# Tuning a nanobody against a bacterial response regulatory domain

A phenylalanine near the end of a helix, its aromatic ring flanked in sequence by a serine and a lysine, is the landmark of the site explored here. It belongs to our target, a bacterial response regulatory domain-containing protein.

Target sequence: MTAKSILLIDDEPNIAEVIAVCLESFKGWKVQVANSGKAGLSIVETLKPDAILLDVMMPTMDGITVYQNLQKNPATQNIPVIFLTAKVQASDREKFAQLGVVGTIAKPFEPLKISDQIAQMLNW

The binder is a 116-residue nanobody that starts as: EVQLVESGGGLVQPGRSLTLSCAASGFNLSKDLFGWYRQAPGKQRELVAAILRTVTYYADSVKGRFTISRDNAKNSIYLQMNSLRPEDTALYYCAAEKPGGTPIYWGQGTQVTVSS

The predicted pose of the binder on its target:
């Protein structure tokens, strides 16, 4: 079984490290971290990840802008995206679903559960 | 065989400190994920802190006051709780997860009561 590949776009290095370590340790997934939206967009076509975890609230280029760029590019438009967000109201989740993301994960997240949450959202 | 056994809970006055211990038999403290959860009466169980390898995670409500650590030689995970508040009153559980899709393992819990 081939290991899954995830691009994690999050500008908070400590949070990104916690998520990456959890996914690698518990699912064997390969996680590439990009610490900005621009950095994530610059590598996504070469990396060709099986999924993208995308922080919504980032300085300079927020997660919604990153998502819109992914959708405009035929090479990346079909990669499933999960948002990481503190915006957990029902109206926020409905807005994100209408954009076409696979799901949302609330921040703060649960390190012991996040790998299973992601696998379930992606049917992996 | 795995086992998690908590100790160190008790009744303390606000502003005081406690250290909780979790004896972790059958786990690899260097590779397994460990966490402290708490459950106050009538509330859902919530994550307080976690440690995996060199990475630690804290709930916002305890950041700066609580510290998770481990001692591999003693097969133990600790939670140092400083500046305790009545809101910290709860049953505290040690939890662990092994790589490879195992369920979360739970200890029996140790009660912490912070009362003026």
């Amino acid at each position: 079984m081939t290991a899954k590949s995830i691009l994690l776009i999050d500008d908070e290095p400590n949070i990104a490290e916690v998520i990456a370590v959890c996914l690698e340790s518990f699912k064997g997934w390969k996680v590439q971290v990009a610490n900005s939206g621009k950095a994530g967009l610059s590598i996504v076509e070469t990396l060709k990840p099986d999924a993208i975890l995308l922080d919504v609230m980032m300085p300079t280029m927020d997660g919604i802008t990153v998502y819109q760029n992914l959708q405009k590019n035929p090479a990346t438009q079909n990669i499933p995206v999960i948002f990481l967000t503190a915006k957990v109201q029902a109206s926020d989740r409905e807005k994100f679903a209408q954009l076409g993301v696979v799901g949302t994960i609330a921040k703060p997240f649960e390190p012991l559960k996040i790998s299973d949450q992601i696998a379930q959202m992606l049917n992996w | 065989e795995v086992q998690l056994v908590e100790s160190g809970g008790g009744l303390v006055q606000p502003g005081r400190s406690l250290t909780l211990s979790c004896a972790a038999s059958g786990f690899n403290l260097s590779k397994d994920l460990f966490g402290w959860y708490r459950q106050a009466p009538g509330k859902q169980r919530e994550l307080v802190a976690a440690i995996l390898r060199t990475v630690t995670y804290y709930a916002d409500s305890v950041k700066g006051r609580f510290t998770i650590s481990r001692d591999n030689a003693k097969n133990s995970i600790y939670l140092q709780m400083n500046s305790l508040r009545p809101e910290d009153t709860a049953l505290y559980y040690c939890a662990a997860e092994k790589p490879g899709g195992t369920p979360i393992y739970w200890g029996q819990g140790t009660q912490v009561t912070v009362s003026s």

Every structure and every effect on binding described here is computed rather than measured. Residues are numbered sequentially along each chain, not by an antibody scheme, and each round modifies the running best.

## Round 1: leucine 33 to valine

Valine at binder position 33, in CDR1, is evaluated for its effect on binding, and the prediction is unfavorable. Neither this variant nor the starting design can be placed reliably on the target, so contacts offer no explanation. Leucine stays.

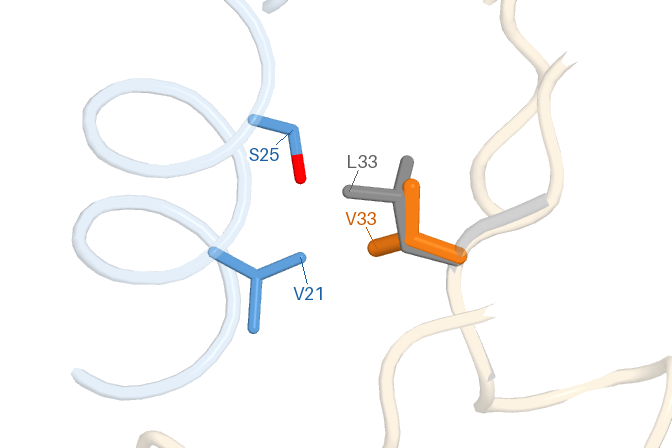
Leucine 33 to valine near target Val21 and Ser25, with the old binder laid onto the new pose, the old side chain gray, the new one orange and target residues blue. Here and below, any dashes link polar atoms that lie close in one sampled model; a bond that most other predictions lack is treated as absent in the text.

## Round 2: leucine 33 to glutamine

For polar glutamine at the same position, the computed call is worse. The binding geometry is still uncertain, and the starting design remains the running best.

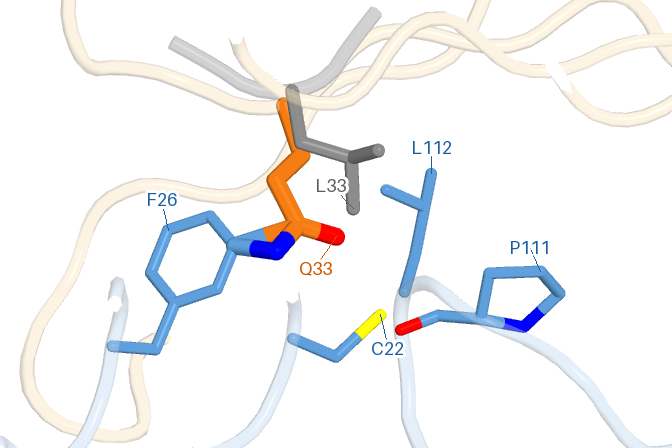
Leucine 33 to glutamine, with target Cys22, Phe26, Pro111 and Leu112.

## Round 3: threonine 54 to arginine

Benchmarked against the running best, this CDR2 variant ranks higher for predicted binding. The nanobody now adopts a credible pose, in which its Arg54 forms a salt bridge with target Glu17. The long, positive side chain plausibly supplies an anchor that short, neutral threonine cannot. Arg54 is carried forward.

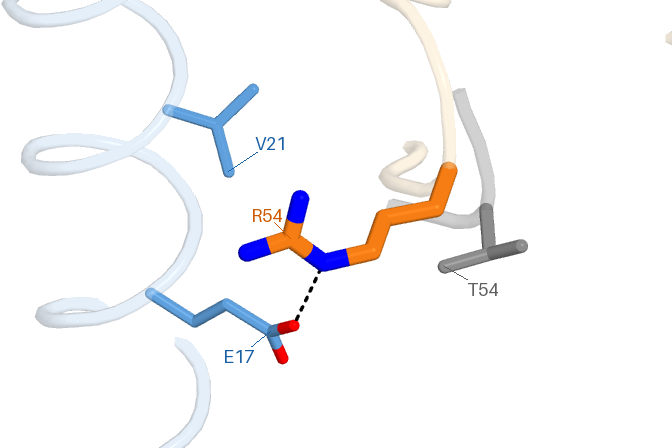
Threonine 54 to arginine, with target Glu17 and Val21.

## Round 4: glutamate 97 to leucine

Leucine at this CDR3 position makes for a better predicted binder. The old glutamate rests against target Phe26 and Leu112, but brings its negative charge close to target Asp116. Leucine keeps the packing without the charge, so relief of repulsion is the likely benefit. It joins the running best.

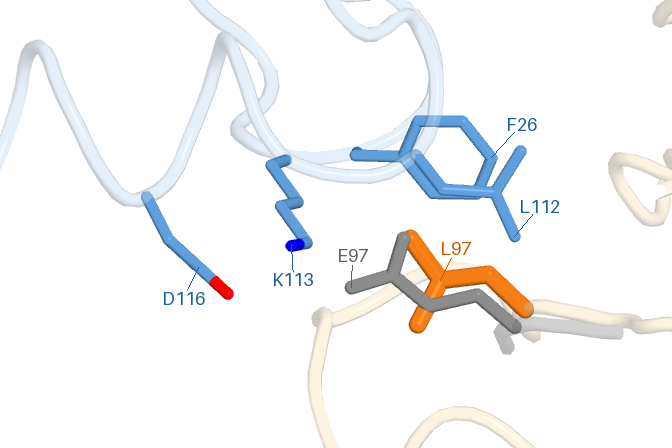
Glutamate 97 to leucine, with target Phe26, Leu112, Lys113 and Asp116.

## Round 5: valine 55 to glutamate

With this CDR2 substitution in place, the target is predicted to be engaged far worse. Binder Val55 lies against target Glu17, Val18 and Val21, whereas the glutamate variant has no dependable pose. An acid probably sits badly beside another acid and the nonpolar valines. Val55 is retained.

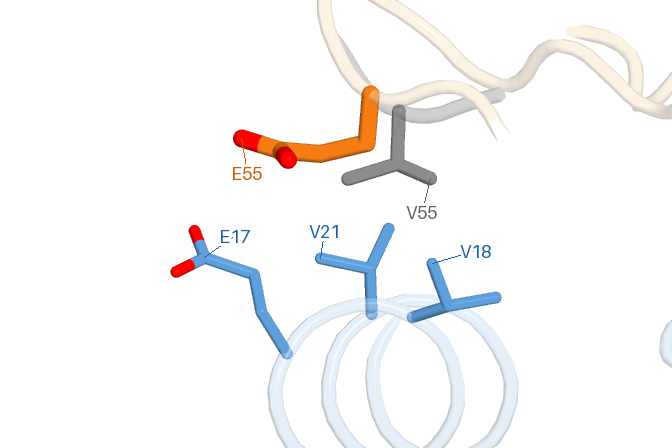
Valine 55 to glutamate, with target Glu17, Val18 and Val21.

## Round 6: leucine 33 to alanine

Alanine is evaluated at position 33, and the prediction is favorable. Leucine touches target Phe26, Pro111 and Leu112; alanine gives up only Pro111. Elsewhere, binder Leu52 gains packing on target Ser25 and binder Gly100 a backbone hydrogen bond to target Lys27, while binder Tyr37 leaves target Leu112.

A methyl group may let the neighboring loops settle more comfortably. Valine is also smaller than leucine yet fares worse on the starting design, so shape or context probably matters alongside size. Ala33 is adopted.

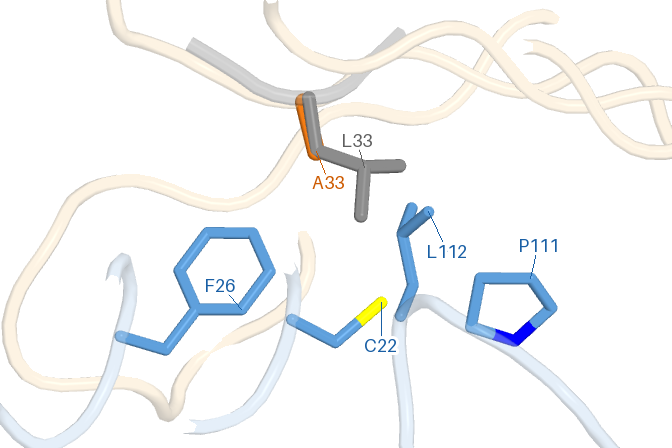
Leucine 33 to alanine, with target Cys22, Phe26, Pro111 and Leu112.

## Round 7: arginine 54 to threonine

For this return to the original residue, the computed call is far worse. The salt bridge to target Glu17 disappears, and confidence in the pose goes with it. Even with Ala33 and Leu97 present, the binder appears to depend on Arg54, which stays.

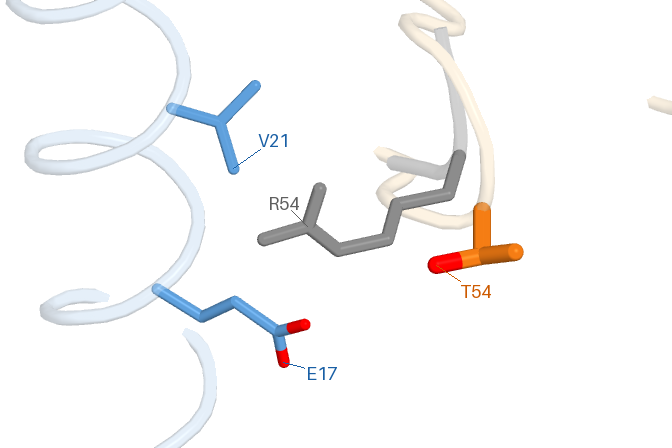
Arginine 54 to threonine, with target Glu17 and Val21.

## Round 8: glycine 101 to aspartate

Set against the running best, this CDR3 variant ranks about equally for predicted binding. Glycine only grazes target Phe26, Lys27 and Asp116, and aspartate finds no lasting partner.

Binder Arg53 gains a hydrogen bond to target Ser25, and binder Pro99 gains packing on target Phe26. Meanwhile, binder Gly100 loses backbone hydrogen bonds to target Phe26 and Lys27, as does binder Thr102 to target Asp116. These changes may cancel out. Gly101 is kept.

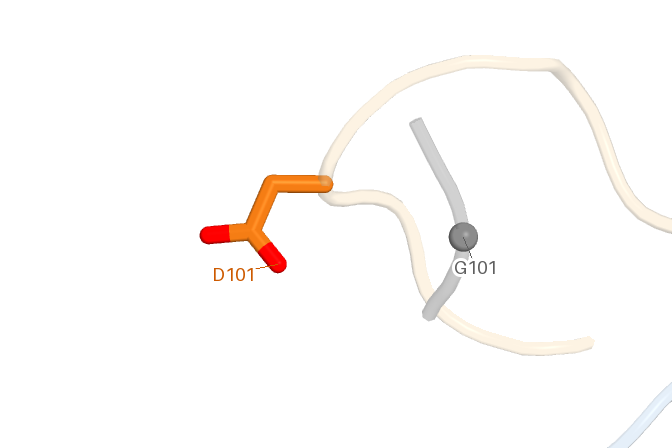
Glycine 101 to aspartate, with the old binder laid onto the new pose and no target residue near enough to draw.

## Round 9: arginine 53 to lysine and leucine 97 to lysine

Together, these substitutions make for a better predicted binder. In CDR2, where arginine only brushes target Ser25, Lys53 hydrogen-bonds to it and leans on target Val21. In CDR3, Lys97 preserves leucine's packing against target Phe26 and Leu112 and adds a salt bridge to target Asp116. Backbone hydrogen bonds from binder Gly100 to target Lys27 and binder Thr102 to target Asp116 are lost.

Lysine's hydrocarbon stem and charged tip suit such mixed surfaces, but this round alone cannot divide the credit. Both substitutions go forward.

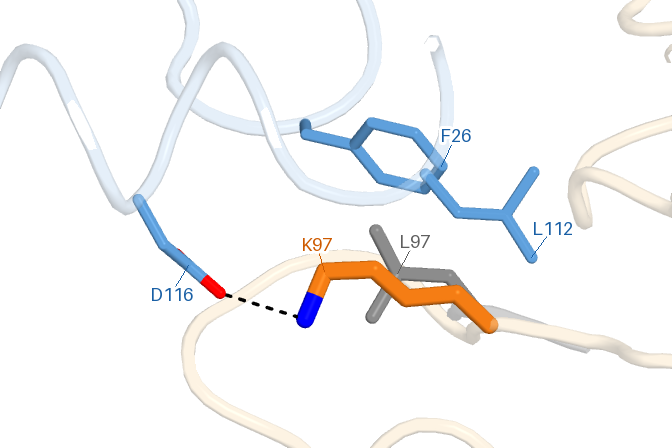
Leucine 97 to lysine, with target Phe26, Leu112 and Asp116.

## Round 10: lysine 97 to proline

With proline in place, modelled engagement is far worse than for the running best. It still meets target Phe26 and Leu112, but cannot pair with Asp116. Binder Tyr37 gains contact with target Leu112 as binder Ala33 loses it, binder Leu52 leaves target Phe26, and binder Tyr57 loses its hydrogen bond to the backbone of target Phe109. The missing charge and proline's constrained backbone may both contribute. Lys97 stays.

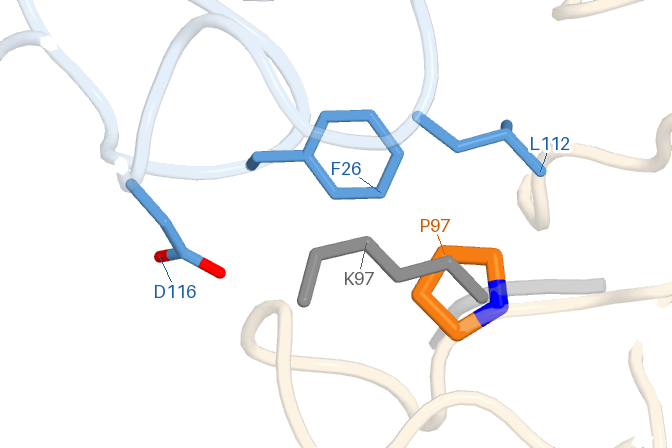
Lysine 97 to proline, with target Phe26, Leu112 and Asp116.

## Round 11: asparagine 28 to threonine

This CDR1 substitution is assessed for binding, and the prediction is neutral. Neither residue makes persistent contact with the target, which probably explains the indifference. The binder keeps Asn28.

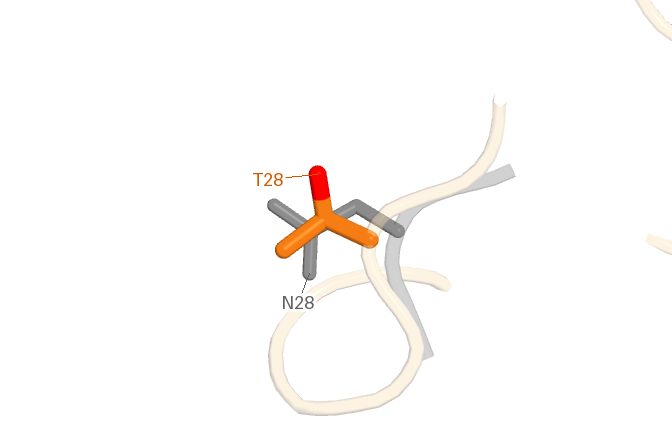
Asparagine 28 to threonine, with no target residue near enough to draw.

## Round 12: valine 55 to arginine

For arginine at position 55, the computed call is worse. It packs against target Glu17 and forms a salt bridge with it, but abandons valine's contacts with target Val18 and Val21. Binder Arg54 loses its own bridge to Glu17, and binder Lys53 comes off Val21. The new ion pair seems merely to replace an existing one at the cost of nonpolar packing. Val55 remains.

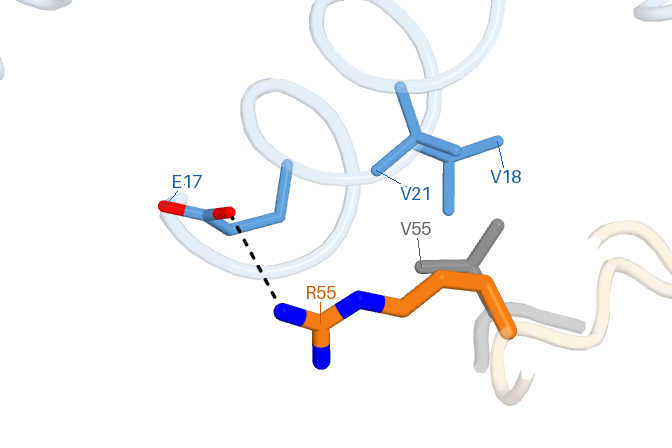
Valine 55 to arginine, with target Glu17, Val18 and Val21.

## Round 13: proline 99 to glutamate

Compared with the running best, this CDR3 variant ranks higher for predicted binding. Proline hardly reaches target Ser25 and Phe26, while glutamate settles against Ser25. Binder Lys97 gains a hydrogen bond to the backbone of target Leu112, and binder Gly100 shifts its backbone-to-backbone hydrogen bond from target Phe26 to Ser25. Since glutamate forms no salt bridge, the gain may come from freeing the loop. Glu99 is carried forward.

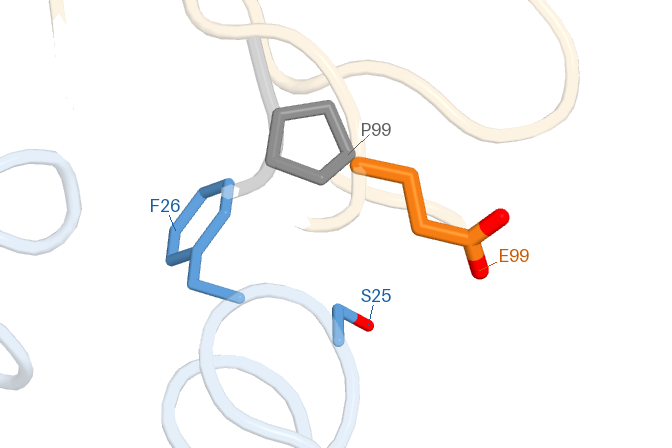
Proline 99 to glutamate, with target Ser25 and Phe26.

## Round 14: lysine 98 to arginine

Arginine at this CDR3 position makes for essentially unchanged predicted binding. Both residues only skim target Phe26, and binder Glu99 loses its packing on target Ser25 at no evident cost. Lys98 is retained.

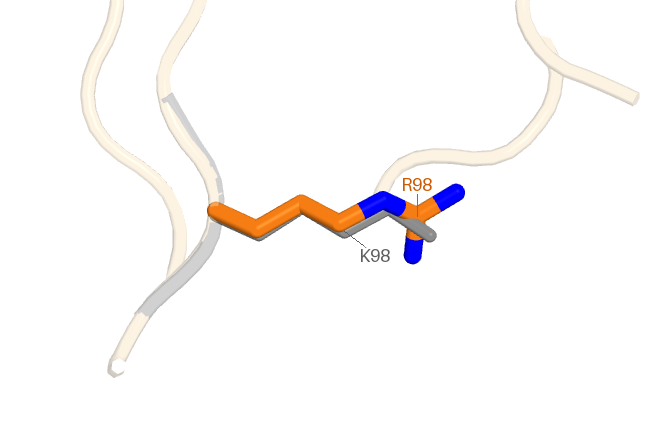
Lysine 98 to arginine, with no target residue near enough to draw.

## Round 15: lysine 53 to arginine

With arginine restored, the target is expected to be engaged about as well as by the running best. Contact with target Val21 survives, while target Ser25 loses both its hydrogen bond from this position and its packing with binder Glu99. That tolerance suggests binder Lys97 supplies most of the gain in round 9. Lys53 stays.

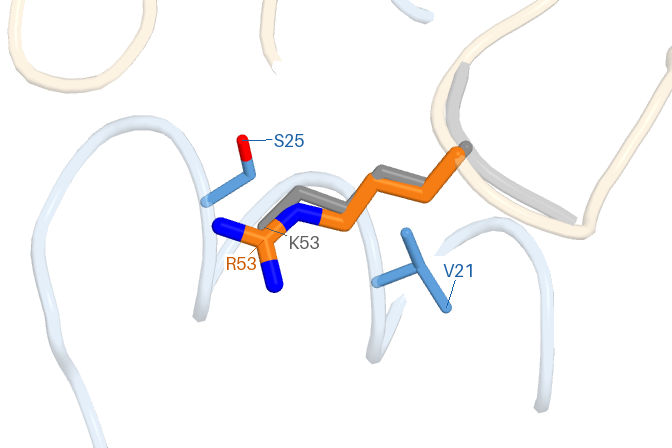
Lysine 53 to arginine, with target Val21 and Ser25.

## Round 16: lysine 97 to phenylalanine

Phenylalanine is evaluated at position 97, and the prediction is strongly unfavorable. The ring lies against target Phe26 and Leu112, but lacks lysine's salt bridge to Asp116 and hydrogen bond to the Leu112 backbone.

Other contacts rearrange. Binder Ala50 moves from target Pro111 to Leu112, which binder Ala33 no longer touches; binder Leu47 gains target Glu110; and binder Tyr57 stops packing on target Phe109. Lost polar bonds and added bulk are both plausible causes. Lysine is kept.

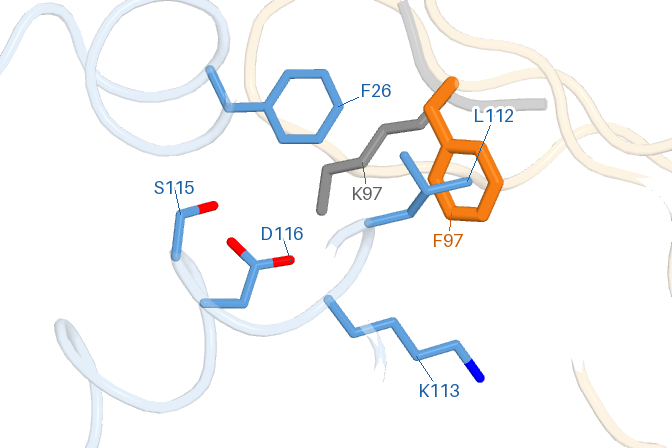
Lysine 97 to phenylalanine, with target Phe26, Leu112, Lys113, Ser115 and Asp116.

## The final design and what the target wants

The overall best is the design from round 13, carrying Ala33, Lys53, Arg54, Lys97 and Glu99. Its predicted binding is far better than that of the start, and its interface is modelled with confidence.

Final sequence: EVQLVESGGGLVQPGRSLTLSCAASGFNLSKDAFGWYRQAPGKQRELVAAILKRVTYYADSVKGRFTISRDNAKNSIYLQMNSLRPEDTALYYCAAKKEGGTPIYWGQGTQVTVSS

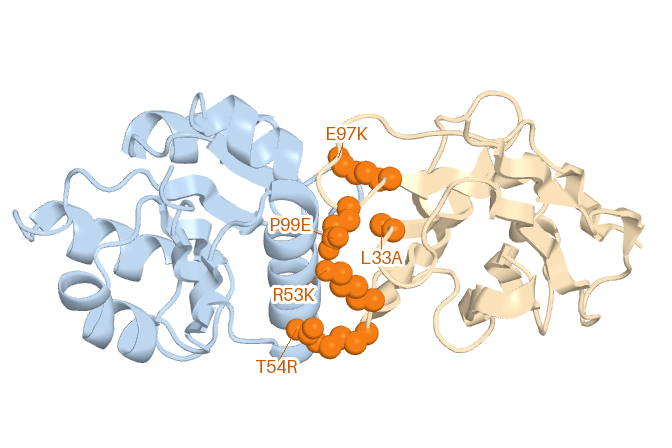
The whole final complex, with the target pale blue, the binder pale orange and side chains that differ from the start as orange spheres.

The predictions favor a binder that covers the nonpolar surface around target Phe26 while pairing positive charges with target Glu17 and Asp116. On the binder, that means arginine at 54 and lysine at 97, whose stem packs while its tip pairs. They also favor compact, nonpolar valine at 55, alanine at 33 and glutamate over proline at 99. Positions 53 and 98 accept either lysine or arginine.

Several unchanged residues complete the modelled interface, though their preferences are untested. Binder Leu52 covers target Val21, Cys22, Ser25 and Phe26, and binder Tyr57 spans target Ile15, Val18, Phe109 and Pro111. Binder Tyr37, Leu47, Ala50 and Ile104 meet the target loop from Glu110 to Lys113.

The predictions disfavor threonine at binder position 54, either charge at 55, and glutamate, proline or phenylalanine at 97. Valine and glutamine at 33 also look best avoided, though they are tried only on the starting design, whose pose is uncertain.